# Swapping side chains on a minibinder for a DUF86 protein

The target is a DUF86 domain-containing protein from Brevundimonas sp. Its site is a mostly helical surface with adjoining loops, mixing hydrophobic and charged side chains.

Target sequence: MPFDRGDLDYFDSMIEAAERIFRYIGPMSEAEFINRMIVFDAVCLNLIRIGEAARFLSEAAKAALPETHWPDVVTLRNRIAHGYASLDARIIWLTATKDVPELATRISALMERPD

Starting 90-residue binder: MDAADVLRQLSFFAPAFFQLAEAARERGDPDKEELAKGGLSLLKSFARLLKPRPDDPELARKFWSILRDYFFKTVRLSFRRRRRRRRRRR

A model of the two together, with the target as the first chain:
């Protein structure tokens, strides 16, 4: 196992944020998402949480998931917080409905180990 | 929202459950492997039922909610076991 207990807590935080994003979006379409500002804001908040947790992951933990482009995940918080007014809702939609669930799947697969 | 949009979102779950099932099989975790394979079976059933009903958003929302909860139950299984191991070591 290439990571310590702090990394486990950060991964767990990412999974929690991913689940909240799924619950907030539900089965809505991209068109519905673009028109629901409250959901959009809630999703952005949880993307920030994912970026914050990723900032604190050890290099060993990041190396264990090499298919994830960690620089994009790590800077996600700053891009949303500093560029909120110019955010492309279609990019946020794809991040939330594709990239985030893929990350959650990869984390869970990595964490799979019988006791 | 039309059924095609919902079906596209549902298509995320197939590779995800497959990846989780393969990881569980490789690591010798039959409980998680069985759960993940059940997700694939459930997804196939829901997709088949949704295809002829493009204008039934209530049904699509129900299936999405069930699959979402099932997916995160599968995803979180390893974290629940890791938290139990941490408490035992203390």
């Amino acid at each position: 196992m290439p990571f310590d207990r702090g990394d486990l807590d950060y991964f767990d935080s990412m999974i929690e944020a991913a689940e909240r994003i799924f619950r907030y979006i539900g089965p809505m379409s991209e068109a519905e998402f673009i028109n629901r500002m409250i959901v959009f804001d809630a999703v952005c908040l949880n993307l920030i949480r994912i970026g914050e947790a990723a900032r604190f992951l050890s290099e060993a933990a990041k190396a264990a998931l090499p298919e994830t482009h960690w620089p994009d995940v790590v800077t996600l918080r700053n891009r949303i917080a500093h560029g909120y007014a110019s955010l492309d809702a279609r990019i946020i939609w794809l991040t939330a409905t594709k990239d985030v669930p893929e990350l959650a799947t990869r984390i869970s697969a990595l964490m799979e180990r019988p006791d | 929202m039309d059924a095609a949009d919902v079906l596209r979102q549902l298509s995320f779950f197939a590779p995800a459950f497959f990846q989780l099932a393969e990881a569980a099989r490789e690591r010798g975790d039959p409980d998680k492997e069985e759960l993940a394979k059940g997700g694939l079976s459930l997804l196939k059933s829901f997709a088949r039922l949704l295809k002829p009903r493009p204008d039934d958003p209530e049904l699509a929302r129900k299936f999405w909610s069930i699959l979402r909860d099932y997916f995160f139950k599968t995803v979180r299984l390893s974290f629940r076991r890791r938290r139990r191991r941490r408490r035992r070591r203390r």

All structures and changes in binding below came from prediction, not measurement.

## Round 1: L20Y and R86M

L20Y with R86M left predicted binding essentially unchanged, so the starting design remained the running best. In the binder's first helix, Tyr20 hydrogen-bonded to target Ser108 but gave up leucine's contact with Thr105. In its third helix, Met86 removed a like-charge pairing with target Arg5, along with a salt bridge to Asp9. Gains and losses may have cancelled.

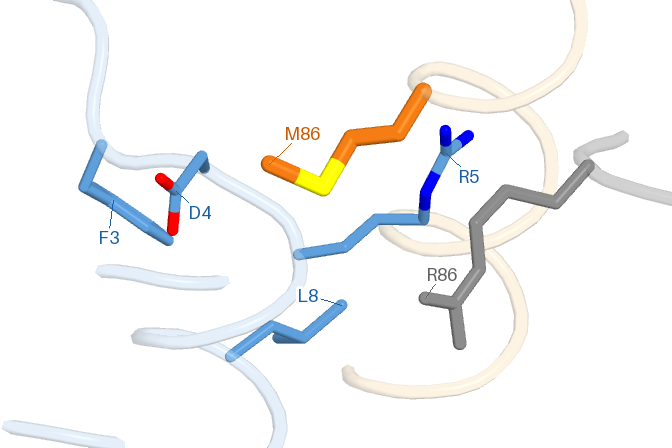
R86M near target Phe3, Asp4, Arg5 and Leu8, with the old binder overlaid on the new pose (old side chain gray, new orange, target blue). Only one of the repeated predictions is pictured each time, with dashes for its possible hydrogen bonds; only those that persist from model to model count as bonds in the text.

## Round 2: F12Y and A24S

F12Y with A24S ranked far lower and was dropped. In the first helix, Phe12 had rested against target Pro101, while Ala24 only grazed target Glu112. The variant could not be placed reliably on the target, leaving no contacts to explain the result.

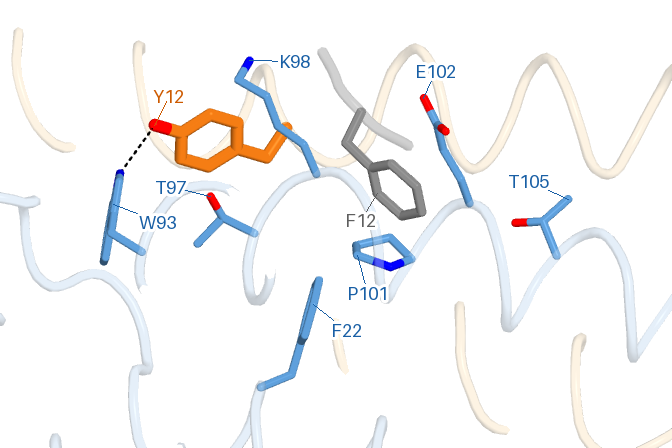
F12Y with target Lys98, Pro101 and Glu102.

## Round 3: Q9R and R86M

Q9R with R86M improved predicted binding and became the running best. Binder Gln9 had hydrogen-bonded to the backbone of target Met28. The longer arginine kept that bond, added one to the Gly26 backbone and lay against Trp93. Met86 settled against target Phe3, Asp4 and Arg5. Round 1 hints that Arg9 mattered more, but neither swap was tested alone.

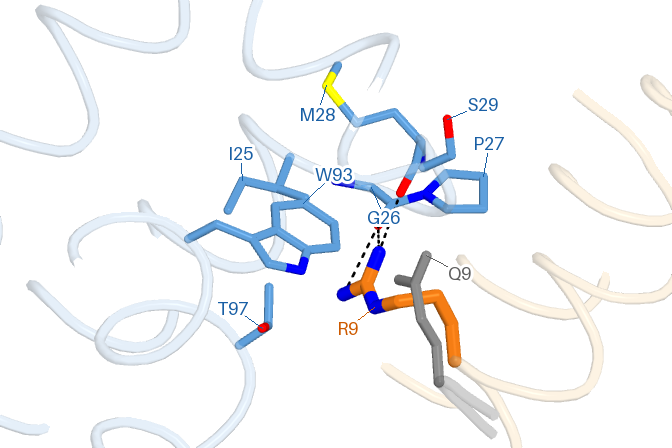
Q9R with target Gly26, Met28 and Trp93.

## Round 4: F71W

F71W was computed to be unfavorable and was discarded. Phe71, in the third helix, had only brushed target Pro101 and Thr105. Tryptophan reached target Ala104, but binder Arg9 lost contact with target Trp93, suggesting that the bigger ring shifted the fit.

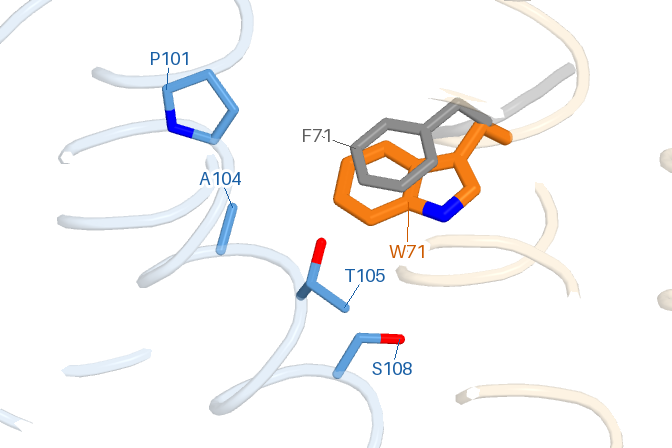
F71W with target Pro101, Ala104 and Thr105.

## Round 5: Q19E and W64Y

The pair Q19E and W64Y ranked lower and was not kept. Binder Glu19 retained glutamine's contact with target Thr105 and added Ala109. In the third helix, Trp64 had spanned target Phe22, Gly26 and Pro27. The smaller tyrosine hydrogen-bonded to the Gly26 backbone but missed Phe22, a possible cost.

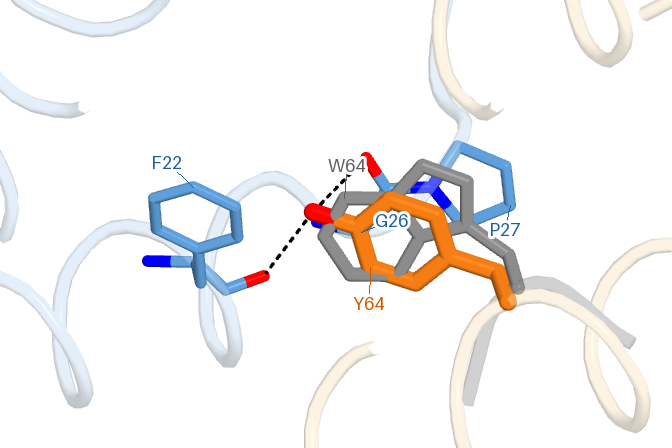
W64Y with target Phe22, Gly26 and Pro27.

## Round 6: D5E and D29N

With D5E and D29N, the modelled interface improved, and both were carried forward. Binder Asp5 had hardly reached target Ser29. The longer glutamate lay against it and hydrogen-bonded to the backbone of Glu30, despite their like charges. In a binder loop, Asn29 replaced an acid facing target Glu112 with an amide that hydrogen-bonded to it. Either could have helped.

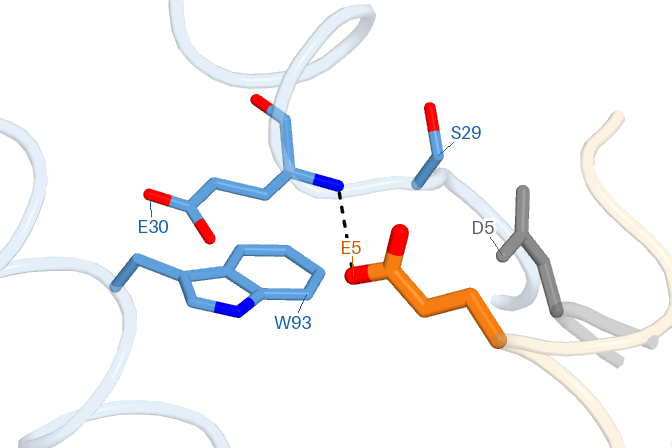
D5E with target Ser29, Glu30 and Trp93.

## Round 7: W64R and R85I

W64R plus R85I made the design far less likely to bind, by the model, and both were dropped. Arg64 hydrogen-bonded to the backbone of target Phe22 and Gly26 but lost tryptophan's packing against Pro27. Binder Arg85 had bonded to the backbone of target Arg113, which an isoleucine side chain cannot do, and Ile85 found no lasting partner.

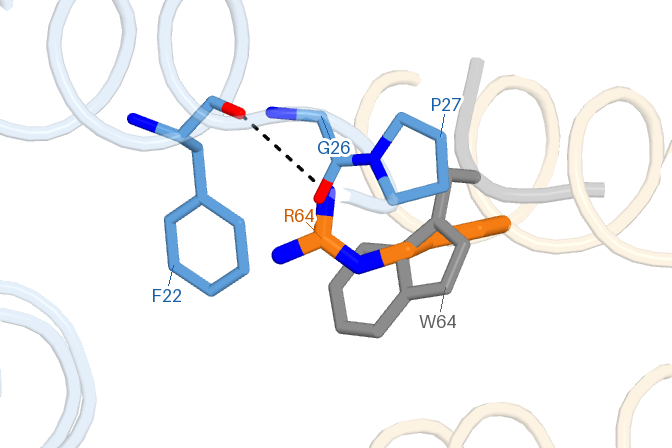
W64R with target Phe22, Gly26 and Pro27.

## Round 8: F12Y and S78Y

Predicted binding was sharply reduced by F12Y with S78Y, so the running best stood. Binder Tyr12 touched target Lys98 instead of Pro101 and Glu102. In the third helix, Tyr78 lost serine's hydrogen bond to target Glu112 and its contact with Met111. Together with round 2, this cast suspicion on the added hydroxyl at position 12, without isolating it.

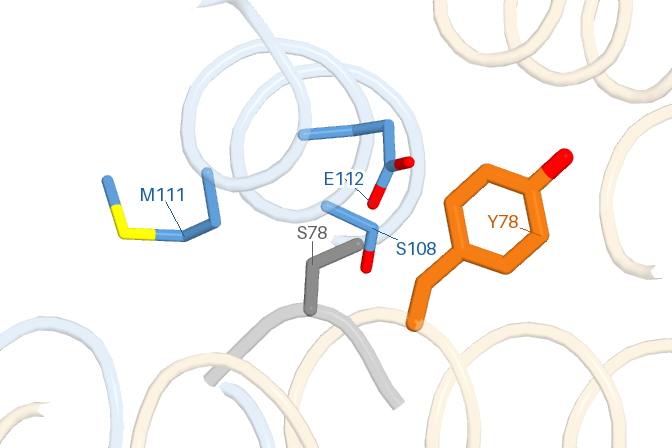
S78Y with target Ser108, Met111 and Glu112.

## Round 9: R61F

R61F ranked lower and was set aside. Both side chains at this third-helix position leaned on target Pro27, so local contacts did not explain the drop. Farther away, binder Phe12 lost target Glu102 and binder Phe13 lost target Pro101, perhaps reflecting a shifted pose.

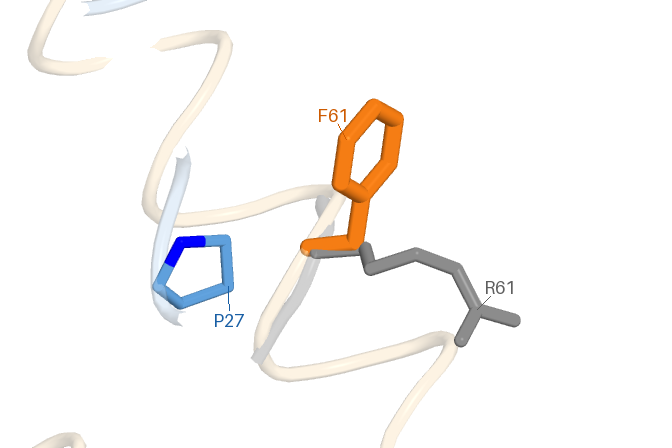
R61F with target Pro27.

## Round 10: A16L

A16L was computed to be favorable and joined the running best. Ala16, in the first helix, had touched only target Thr105. Leucine also reached Pro101 and Glu102, with no contact changes elsewhere. It probably filled space that alanine's methyl group had left open.

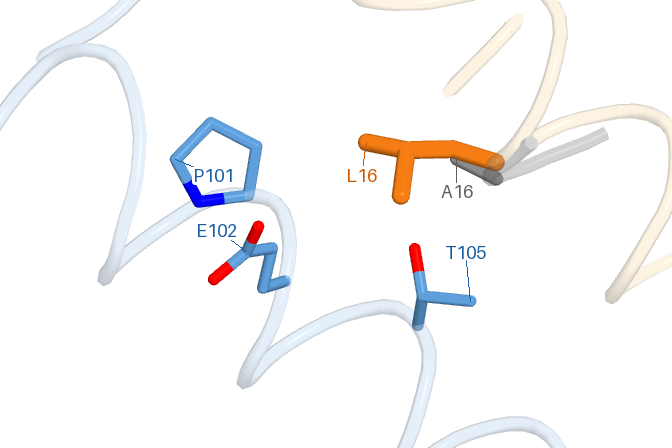
A16L with target Pro101, Glu102 and Thr105.

## Round 11: R68A and F79L

R68A together with F79L ranked higher, and both were kept. Binder Ala68 still touched target Phe22 and Arg23, but without arginine's like charge, and neighboring binder Asp69 gained a salt bridge to Arg23. Leu79 kept phenylalanine's contacts with target Phe11, Asp12 and Met111 while losing Ile15 and Ile107. Charge relief was a plausible reason, though the swaps were not separated.

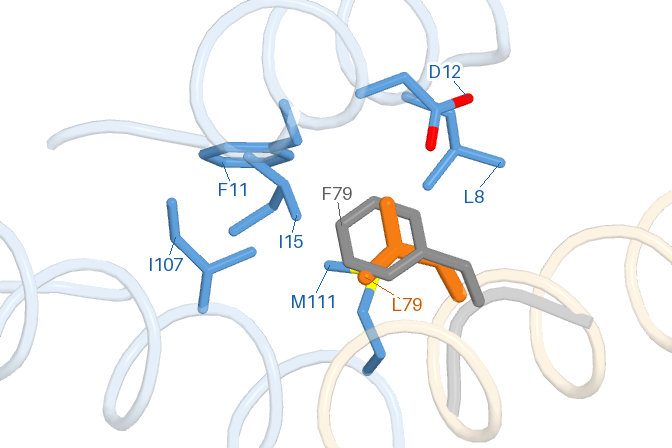
F79L with target Phe11, Asp12, Ile15 and Met111.

## Round 12: T74V and V75I

T74V with V75I ranked about level, and neither was adopted. Binder position 74 only skimmed target Ser108 with either side chain. Ile75 kept valine's contacts with target Ile15 and Ser108 and added Ala104. Binder Phe71 lost Ala104, however, so the packing may simply have changed hands.

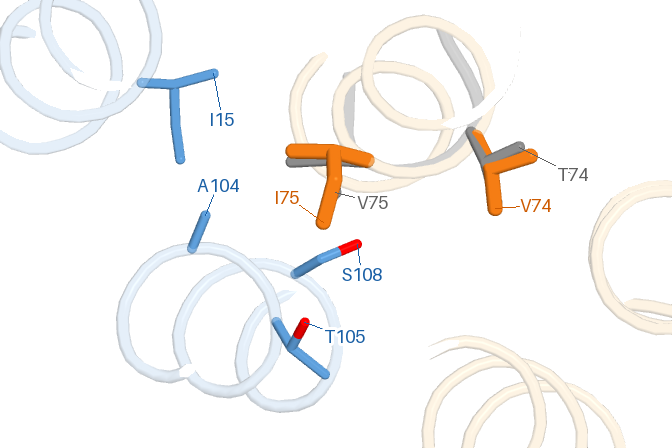
T74V and V75I with target Ile15, Ala104 and Ser108.

## Round 13: S65E and V75I

Predicted binding was about the same with S65E and V75I, leaving the running best in place. Binder Ser65 had scarcely met target Arg23, whereas glutamate formed a salt bridge with it, perhaps adding little because binder Asp69 already did so. Ile75 again took over target Ala104 from binder Phe71.

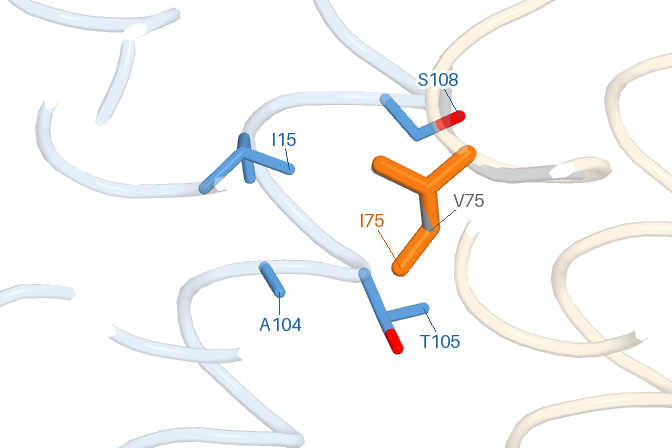
V75I with target Ile15, Ala104 and Ser108.

## Round 14: R27M and F72L

The modelled interface deteriorated with R27M and F72L, which were discarded. Binder Met27 stayed against target Glu112, without arginine's complementary charge, and exchanged Pro114 for Arg113. Binder Phe72 had covered target Ala18, Glu19 and Phe22, while leucine reached only Glu19. Losing the broad ring may have contributed.

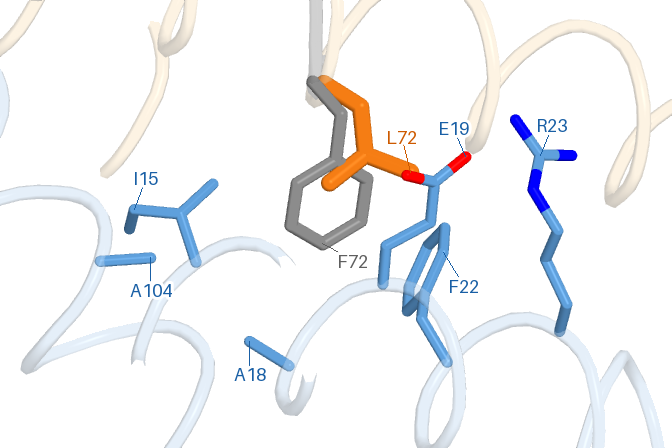
F72L with target Ala18, Glu19 and Phe22.

## Round 15: W64Q and L79R

W64Q and L79R were computed to be strongly unfavorable together and were dropped. Binder Gln64 kept tryptophan's partners, though with less surface to offer. Binder Arg79 formed a salt bridge with target Asp12 but abandoned Phe11 and Met111. Both phenylalanine and leucine had covered those residues, suggesting that this spot preferred a hydrophobic side chain.

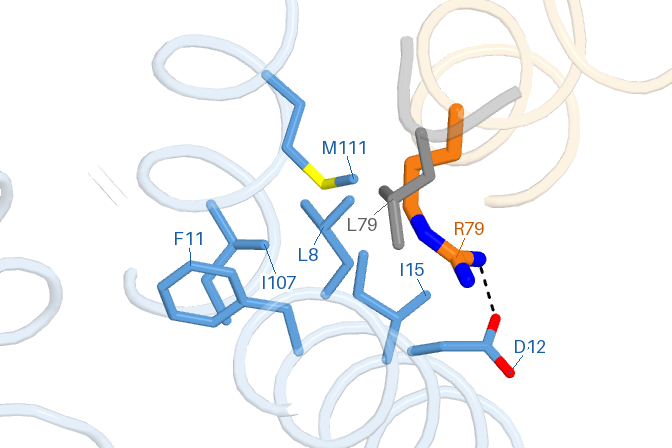
L79R with target Phe11, Asp12 and Met111.

## Round 16: R9S and R82F

R9S with R82F ranked far lower and was not kept. Binder Ser9 held none of arginine's contacts with target Gly26, Met28 and Trp93. Binder Phe82 retained packing against target Met1, Leu8 and Met111 and added Phe3, but lost the hydrogen bond to the Arg113 backbone and the salt bridge to Asp115. The extra packing apparently could not replace those polar anchors.

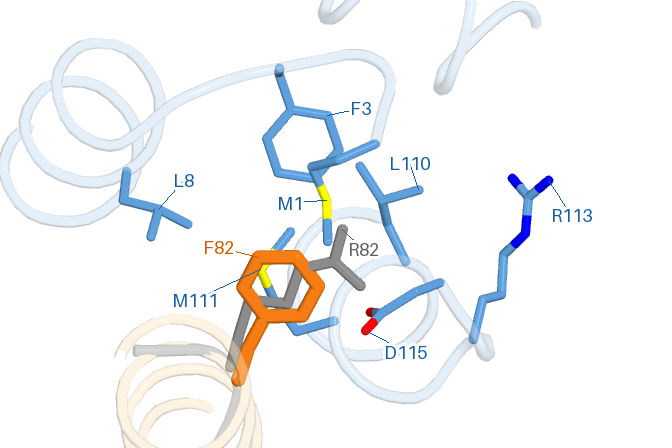
R82F with target Phe3, Met111, Arg113 and Asp115.

## What the predictions favor

The best design came from round 11 and carried D5E, Q9R, A16L, D29N, R68A, F79L and R86M. It ranked far higher than the start, with a confidently predicted interface.

Final sequence: MDAAEVLRRLSFFAPLFFQLAEAARERGNPDKEELAKGGLSLLKSFARLLKPRPDDPELARKFWSILADYFFKTVRLSLRRRRRRMRRRR

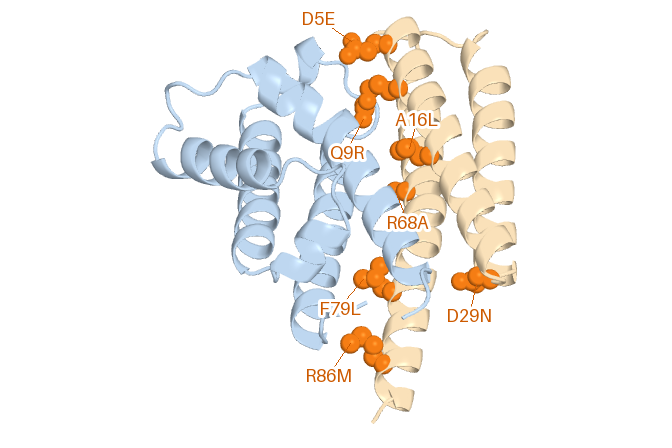
The final complex, with the target pale blue, the binder pale orange and the changed side chains as orange spheres.

The predictions favor a hydrophobic center, with binder Phe12 and Leu16 over target Pro101, Trp64 and Phe72 around target Phe22, and Leu79 against target Phe11 and Met111. Leu16 was the only gain traced to a single swap. Trp64 was never replaced alone, but every variant lacking it ranked lower.

Around that center, they favor long polar side chains that reach the target's backbone: binder Glu5 and Arg9 at the Gly26 to Glu30 stretch, and Arg82 and Arg85 near target Arg113 and Asp115. Target Glu112 appears to suit hydrogen-bond donors such as binder Asn29 and Ser78, while target Arg23 appears to suit a small neutral residue at binder position 68 beside an acid at 69.

They disfavor tryptophan at binder position 71 and phenylalanine at 61. On the weaker evidence of paired swaps, they also disfavor tyrosine at 12 or 78, arginine at 79, and removing the arginines at 9, 82 and 85.